Design review of a minibinder against a tetratricopeptide repeat protein

The target, a tetratricopeptide repeat protein from Pseudomonadota or possibly one domain of it: MLWGTLVHTAVAVDMIDTSIVQKSLQSGNTSTALQQVDALLEVRPDSPELLFVKARVLVASGAEDAAIGLYEQLIVDHPGMPEPYNNLSVLYAARGDTARAAELLQRALEIHPVYSTIYRNLSQVYADRAIAAYRKALRSDSSEPATPRAPLELSPIRSLTHPGGRNP

The starting binder, 86 residues long: DDDDDDDDDDEYERELRRQMKRLEKVIKEFFKLVKQILRLFRRIDDNDDDDDDEEDRKILRILARKLKKIFKDILKQVRWFLNRPD

Folding the sequences together gives this model.
């Protein structure tokens, strides 16, 4: 394992590599991905890259409350990172809190105004909120219960790469 | 570091910001109109005068048509964002 045994080589120390965790996540092996990222975090407990990947693993494993807590920690500790704002908005939108999702996405664009994923997500939140308000405005004195709406599914950001005009 | 890449990024950023400002302006107008419509419904519910109610209902029909037009514009602008590459 690179984080424990391979510290004896200077080349292994030069890299924090989340690709191993990402491969486990892509294969659907979320318990393995969690073990891998936790082992890396034992070496670098404050790494924003590893904390961000762990939050994504937590979402994939169904531990959404833990993922929310971790994204919120990243926002407090690293307020200049737009990606946790975006991914937190994805979770709130899925729970129907589109007002909070819009606020988070607006903050993310103040930090990094070239992230096309965030623009797309914000436009979807605006559409969803407009749809809800349109239905309310056209239902006059009806006491009919609101029809349940499908959750708004926004797009998460998968990596902390700097978007130099194009998002990789 | 490439000047061509920097110019393209700046222009794309300006386009995204311009289009989002357009959308947010229309969204603001839309919600203002929703508030007006809901206030008129409440006024009709509270008022016993049929002549006043009929005038408010005429205004509601005009505002409802305007709301529908603005709503369609919002959806068109959102589609522009969804069609952005990457």
């Amino acid at each position: 394992m690179l984080w424990g045994t391979l510290v004896h080589t200077a080349v292994a120390v030069d890299m924090i590599d989340t690709s191993i965790v990402q491969k486990s996540l892509q294969s659907g092996n979320t318990s393995t991905a969690l073990q891998q990222v936790d082992a890396l975090l034992e070496v670098r407990p404050d790494s924003p890259e590893l904390l961000f990947v762990k939050a994504r693993v937590l979402v994939a494993s169904g531990a959404e409350d833990a993922a929310i807590g971790l994204y919120e920690q990243l926002i407090v500790d690293h307020p200049g990172m737009p990606e946790p704002y975006n991914n937190l908005s994805v979770l709130y939108a899925a729970r129907g809190d589109t007002a909070r999702a819009a606020e988070l996405l607006q903050r993310a664009l103040e930090i990094h105004p070239v992230y096309s994923t965030i623009y797309r997500n914000l436009s979807q939140v605006y559409a969803d909120r407009a749809i809800a308000a349109y239905r309310k405005a056209l239902r006059s004195d009806s006491s009919e219960p609101a029809t349940p709406r499908a959750p708004l599914e926004l797009s998460p950001i998968r990596s902390l790469t700097h978007p130099g005009g194009r998002n990789p | 570091d490439d000047d061509d890449d920097d110019d393209d990024d700046d222009e794309y950023e300006r386009e995204l910001r311009r289009q989002m400002k357009r959308l947010e302006k229309v969204i603001k107008e839309f919600f203002k109109l929703v508030k007006q419509i809901l206030r008129l419904f409440r006024r009709i519910d509270d008022n016993d005068d049929d002549d006043d109610d009929e005038e408010d209902r005429k205004i509601l029909r005009i505002l409802a048509r305007k709301l529908k037009k603005i709503f369609k514009d919002i959806l068109k602008q959102v589609r522009w964002f969804l069609n952005r590459p990457d």

The site is a mostly helical stretch of the target, running roughly from Pro113 to Ser140. Tyr119, Tyr126 and Tyr134 project from it among small residues: Ser123, Ala127, Ala130, Ala133 and Ala137. The binder lays two helices along this surface, with contacts from Glu13 to Phe41 on the first and from Leu67 to Leu82 on the second. All residues numbered above 100 here are the target's, and the rest are the binder's.

The structures and all effects on binding are computed predictions, and none is a laboratory measurement. Each mutant is made from the best design so far, called the baseline, and is compared with it.

1. L23S+F30M+F31M alters the binder's first helix, where Leu23 lies against target Ser123 and Tyr126, Phe30 against Ala130 and Tyr134, and Phe31 against Arg129 and Ala133. The predicted verdict is greatly reduced binding, and the starting design remains the baseline. The mutant cannot be placed reliably on the target. Losing a leucine and two rings probably removes too much nonpolar surface, though this result cannot divide the blame.

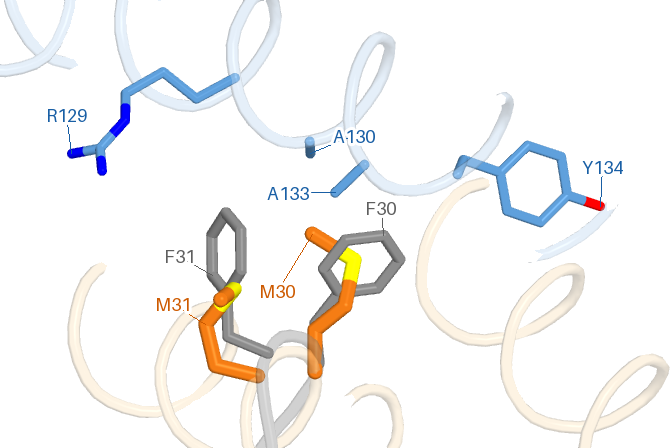
F30M and F31M laid onto the baseline pose, with old side chains in gray, new ones in orange, and target Arg129, Ala130, Ala133 and Tyr134 in blue. Only one of the repeated predictions is pictured each time, with dashes for its possible hydrogen bonds; only those that persist from model to model count as bonds in the text.

2. F31D puts a short, charged side chain in place of the ring that covers target Arg129 and Ala133. The modelled interface is plausibly less stable, and the replacement is dropped. No dependable pose emerges. Aspartate could in principle pair with arginine, but any such attraction seems not to repay the lost packing.

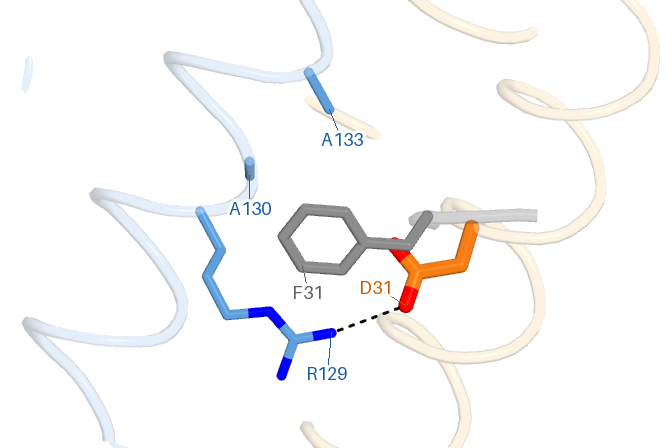
F31D beside target Arg129, Ala130 and Ala133.

3. F81V shrinks a second-helix residue that rests on target Tyr119 and Ser123. The mutant's predicted engagement likely fades sharply, so Phe81 stays. Valine's contacts are uncertain, but it probably lacks the reach to meet Tyr119, and its branched shape also suits a helix less well.

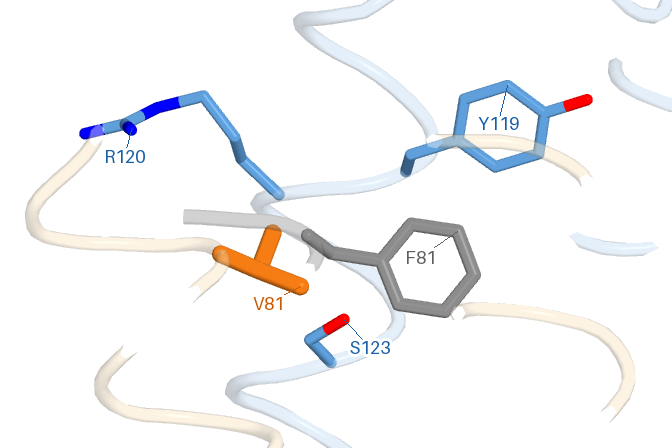
F81V near target Tyr119, Arg120 and Ser123.

4. F31Y adds a hydroxyl to the binder ring lying on target Arg129 and Ala133. The computed verdict is reduced binding, and the baseline stands. The pose is too uncertain to read contacts from. Since aspartate also loses ground here, the position may prefer a wholly nonpolar side chain.

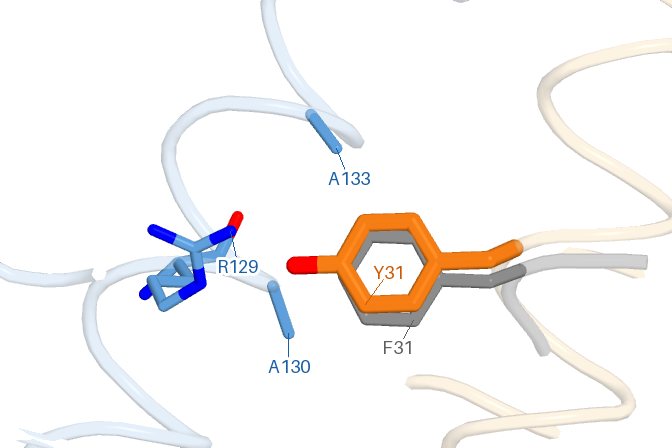
F31Y with target Arg129, Ala130 and Ala133.

5. F71W enlarges the second-helix ring that sits among target Ala130, Ile131 and Tyr134. The predicted interface is plausibly much less stable, and Phe71 is retained. The binder has no trustworthy placement. One reading is that the helices approach too closely at Ala130 to leave room for an indole.

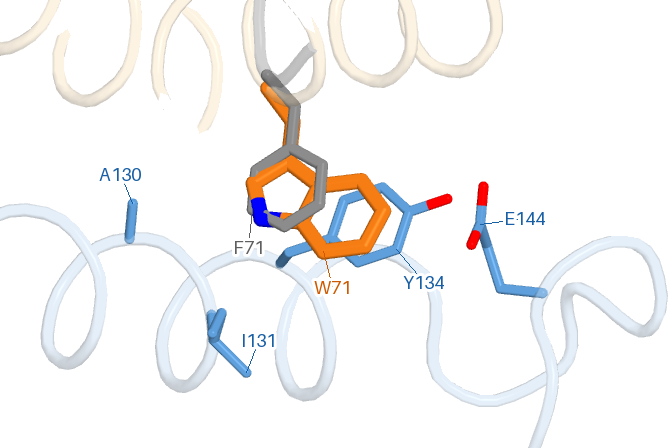
F71W with target Ala130, Ile131, Tyr134 and Glu144.

6. F81K exchanges the ring against target Tyr119 and Ser123 for a flexible, positively charged chain. Engagement likely falls steeply in the prediction, and the mutant is set aside. Its contacts cannot be assigned. Lysine has the length that valine lacks, which suggests that this position needs a broad nonpolar face as well as reach.

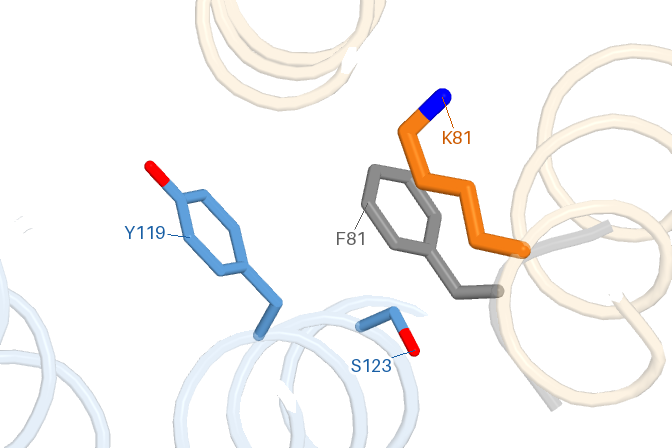
F81K overlaid on the baseline pose, beside target Tyr119 and Ser123.

7. F30M, on its own, replaces the first-helix ring that meets target Ala130 and Tyr134. The verdict is much weaker predicted binding, so Phe30 stays. No reliable complex is obtained. Methionine is also hydrophobic, so the shape and rigidity of the phenyl ring probably matter. This replacement alone could account for a large loss like that of the first mutant.

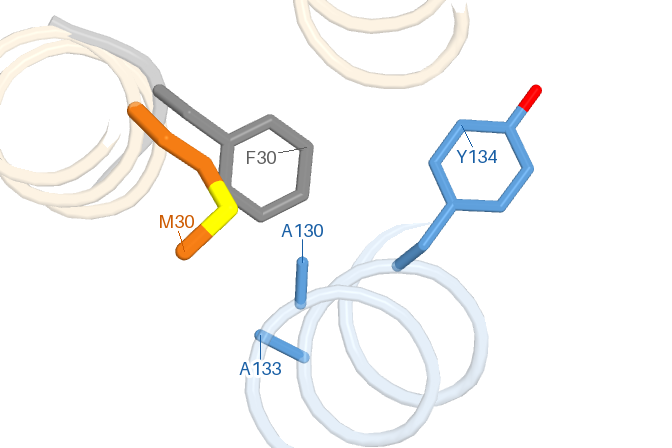
F30M laid onto the baseline pose, with target Ala130, Ala133 and Tyr134.

8. E13I+L16V+F30E changes binder Glu13, which touches target Pro113 and Val114, Leu16, which touches Tyr119, and Phe30, which covers Ala130 and Tyr134. The computed interface is plausibly far less stable, and none of the three is kept. The binder's position is unresolved. A carboxylate on the nonpolar patch under Phe30 is a reasonable suspect, although the other replacements may contribute.

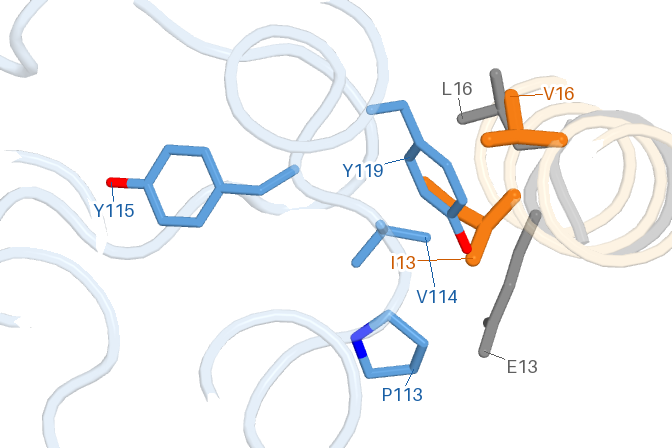
L16V and E13I superimposed on the baseline pose, near target Pro113, Val114, Tyr115 and Tyr119.

9. F41Y adds a hydroxyl to the first-helix ring that rests against target Ser140, at one end of the site. Predicted engagement likely intensifies greatly, and this mutant becomes the baseline. Tyr41 forms a hydrogen bond to the backbone of target Ala137, and far away binder Asp86 gains a salt bridge with Arg120. Backbone carbonyls at the end of a helix often lack partners, so the hydroxyl may anchor the binder by satisfying one.

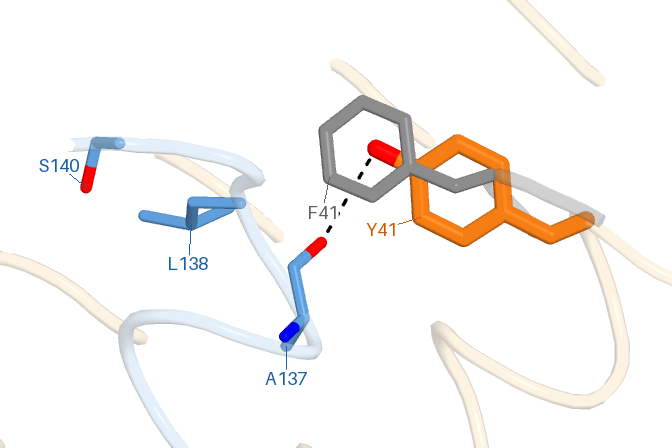
F41Y beside target Ala137, Leu138 and Ser140.

10. V78T+F81Y+R84L is built on the Tyr41 baseline. There, binder Val78 contacts target Ser123, Ala127 and Pro148, Phe81 contacts Tyr119 and Ser123, and the loop residue Arg84 makes a backbone hydrogen bond to Arg120. The modelled verdict is greatly reduced binding, and the mutant is discarded. The binder shifts: Thr78 loses Pro148, Tyr81 keeps the old ring's partners, and Leu84 only grazes Ser116 and Arg120. Both the added hydroxyls and the lost hydrogen bond could be costly.

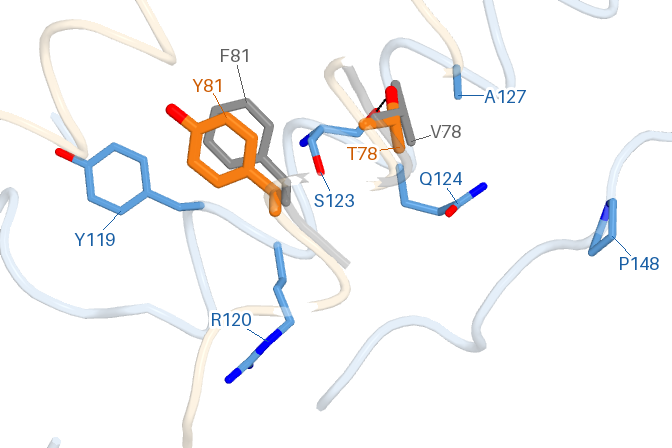
V78T and F81Y with target Tyr119, Arg120, Ser123, Gln124, Ala127 and Pro148.

11. I27L moves the branch point of a first-helix side chain that leans on target Tyr126. The predicted interface is plausibly about as stable as before, and the baseline is unchanged. Leu27 meets the same tyrosine, whose broad ring appears to accept either aliphatic shape.

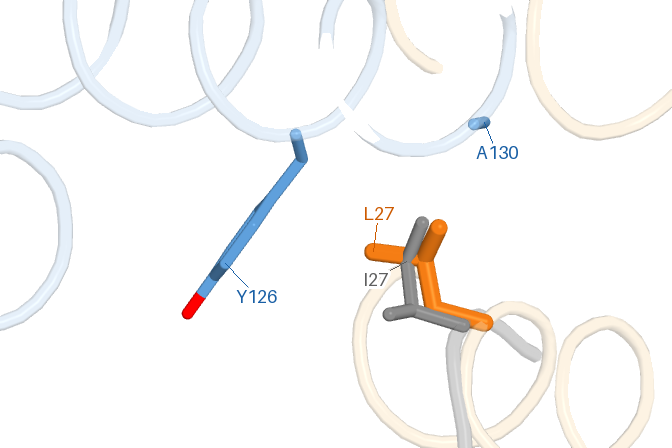
I27L next to target Tyr126 and Ala130.

12. F30W enlarges a binder ring that in this baseline touches target Ala130, Ala133 and Tyr134. Computed engagement likely weakens severely, and the replacement is not kept. There is no credible pose to inspect. With methionine also faring badly, the space over these alanines seems closely matched to phenylalanine.

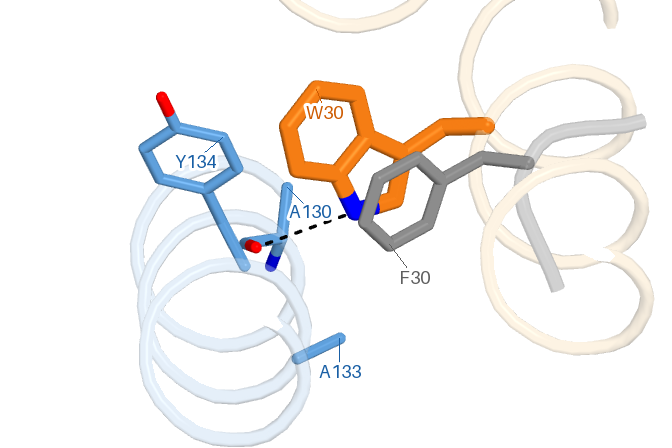
F30W with target Ala130, Ala133 and Tyr134.

13. F31Y returns, now alongside Tyr41, at the ring that still covers target Arg129 and Ala133. The verdict is a large drop in predicted binding, so Phe31 remains. Tyr31 keeps the Ala133 contact and forms a hydrogen bond to the backbone of Arg129, but no longer packs against that residue. A mid-helix carbonyl already has a partner, so the new bond may not repay the lost packing and the cost of taking the hydroxyl out of water.

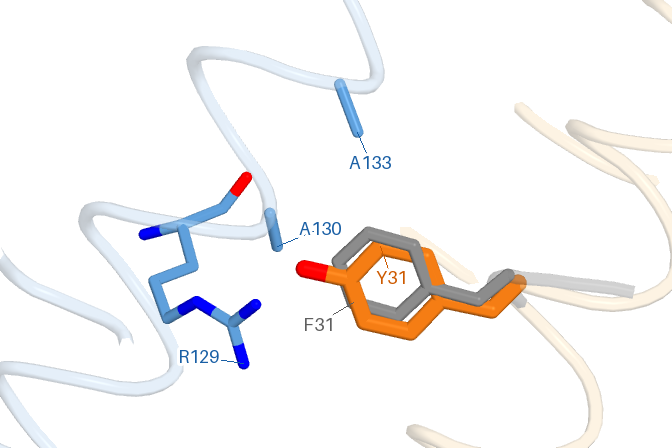
F31Y near target Arg129, Ala130 and Ala133.

14. Y12K+I27L+L82Q replaces binder Tyr12, which has no lasting contact with the target, Ile27, which lies on Tyr126, and Leu82, which now touches Pro148. The modelled interface is plausibly more stable, and all three replacements enter the baseline. Lys12 likewise has no regular partner, and Leu27 stays on Tyr126. Gln82 forms hydrogen bonds to Ser123 and the backbone of Arg120 and rests against Ala150, while binder Arg84 loses its backbone hydrogen bond to Arg120. Since I27L alone is about neutral, the glutamine amide is the likeliest source of the gain, but its effect is not separated from that of Y12K.

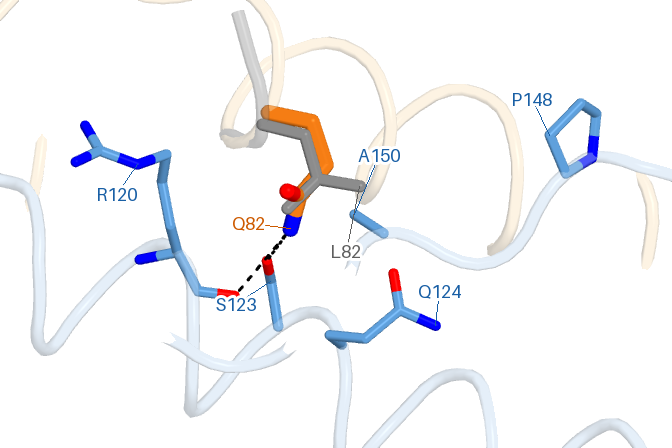
L82Q among target Arg120, Ser123, Gln124, Pro148 and Ala150.

15. F71D places a carboxylate where the binder's ring meets target Ala130, Ile131 and Tyr134. Predicted engagement likely fades a great deal, and Phe71 stays. The mutant's placement is uncertain. Aspartate probably leaves this nonpolar patch unfilled while bringing a charge into it, and the tryptophan result suggests that bulk alone is not enough either.

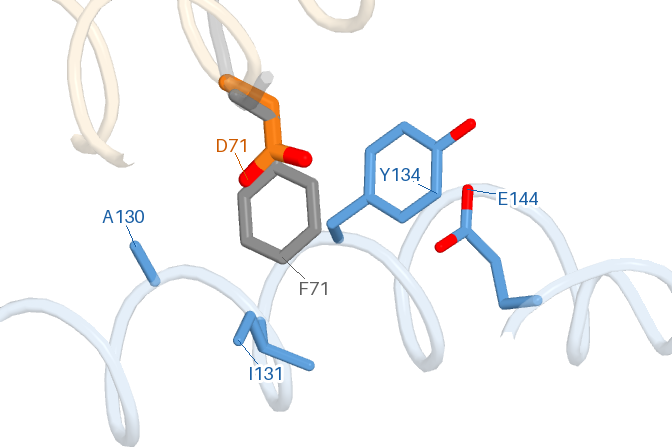
F71D near target Ala130, Ile131, Tyr134 and Glu144.

16. I74T+F81Y+Q82M alters the second helix. Binder Ile74 only brushes target Ala130, Phe81 lies on Tyr119 and Ser123, and Gln82 bonds to Arg120 and Ser123 while touching Ala150. The computed verdict is much reduced binding, and the baseline holds. Thr74 and Tyr81 keep their predecessors' contacts, while Met82 lies against Arg120 without hydrogen bonds. Elsewhere, binder Glu13 picks up Pro113 and Arg84 recovers its bond to Arg120. Losing the amide is a plausible cause, but F81Y also appears in mutant 10 and may share the blame.

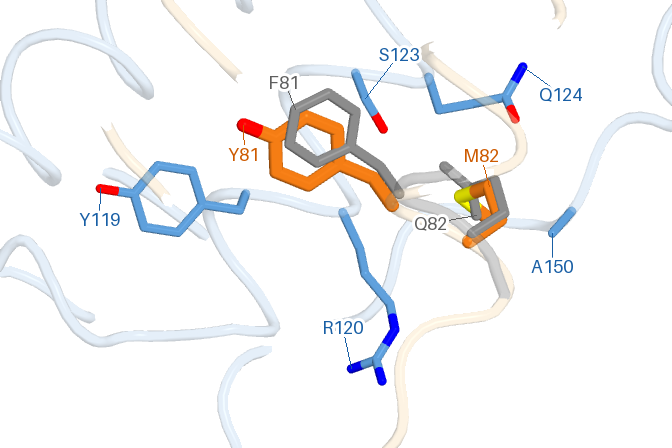
Q82M and F81Y with target Tyr119, Arg120, Ser123, Gln124 and Ala150.

17. L38F+Y41N+L67Y changes both helices at one end of the site. Binder Leu38 touches target Lys136, Tyr41 bonds to the Ala137 backbone and lies against Arg139, and Leu67 meets Tyr134 and Leu138. The predicted interface is plausibly far less stable, and the mutant is dropped. Its contacts cannot be read reliably. Asparagine is probably too short to reproduce the tyrosine's bond, and the two new rings may crowd the target helix.

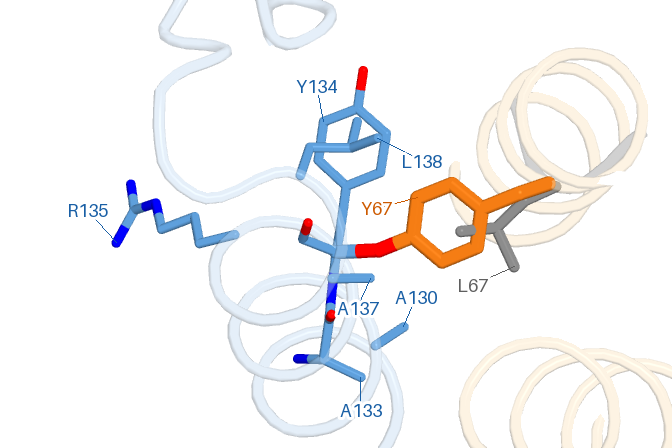
L67Y with target Tyr134, Leu138 and their neighbours Ala130, Ala133, Arg135 and Ala137.

18. F31D+V34F+L67W replaces binder Phe31 over target Arg129 and Ala133, Val34 over Ala133 and Ala137, and Leu67 over Tyr134 and Leu138. Modelled engagement likely declines sharply, and the baseline is retained. No well-defined pose results. F31D is already unfavorable alone in the starting design, and the larger side chains at 34 and 67 may add crowding, though neither is tested separately.

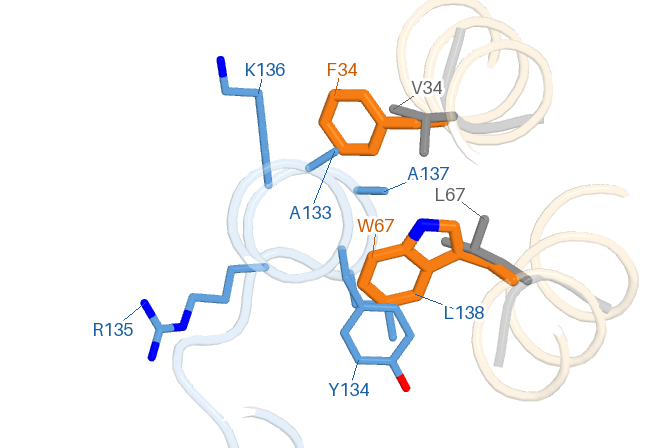
V34F and L67W laid onto the baseline pose, along target Ala133 to Leu138.

The best design overall is mutant 14, which carries Y12K+I27L+F41Y+L82Q relative to the start. It has a confidently modelled interface and is predicted to bind far better than the starting binder.

Its sequence: DDDDDDDDDDEKERELRRQMKRLEKVLKEFFKLVKQILRLYRRIDDNDDDDDDEEDRKILRILARKLKKIFKDILKQVRWFQNRPD

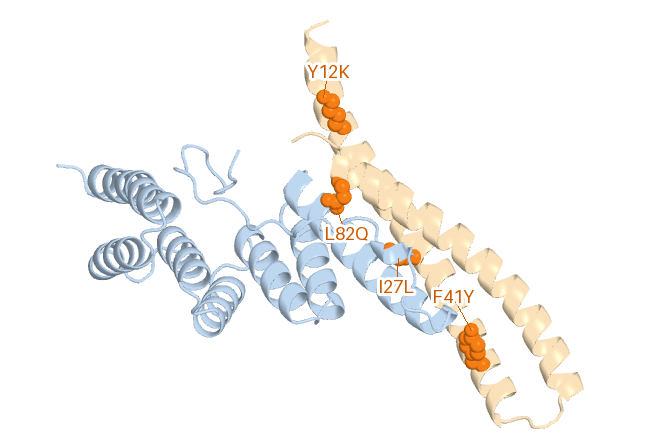
The whole final complex, with the target in pale blue, the binder in pale orange, and the side chains that differ from the start as orange spheres.

For this target, the predictions favor a closely fitted nonpolar core with polar anchors at both ends. The core relies on phenylalanine at four binder positions: 30 and 71 around target Ala130 and Tyr134, 31 against Arg129 and Ala133, and 81 against Tyr119 and Ser123. Position 27, on Tyr126, accepts isoleucine or leucine. Leu23, Val34, Leu38, Leu67 and Val78 surround the rings and seem worth keeping, although they are changed only in combinations.

At one end, the predictions favor tyrosine at 41, which reaches the backbone of target Ala137 and gives the only gain traced to a single replacement. At the other they favor, less certainly, glutamine at 82, bonded to Ser123 and the Arg120 backbone. The final model also has salt bridges from binder Asp45 to Arg139 and from Asp86 to Arg120, neither tested directly.

The predictions disfavor smaller or charged side chains in place of the core phenylalanines, tryptophan at 30 or 71, and tyrosine at 31. A new hydrogen bond appears most useful at the edge of the site, where it can form without disturbing the packing along the target's alanine-rich helix.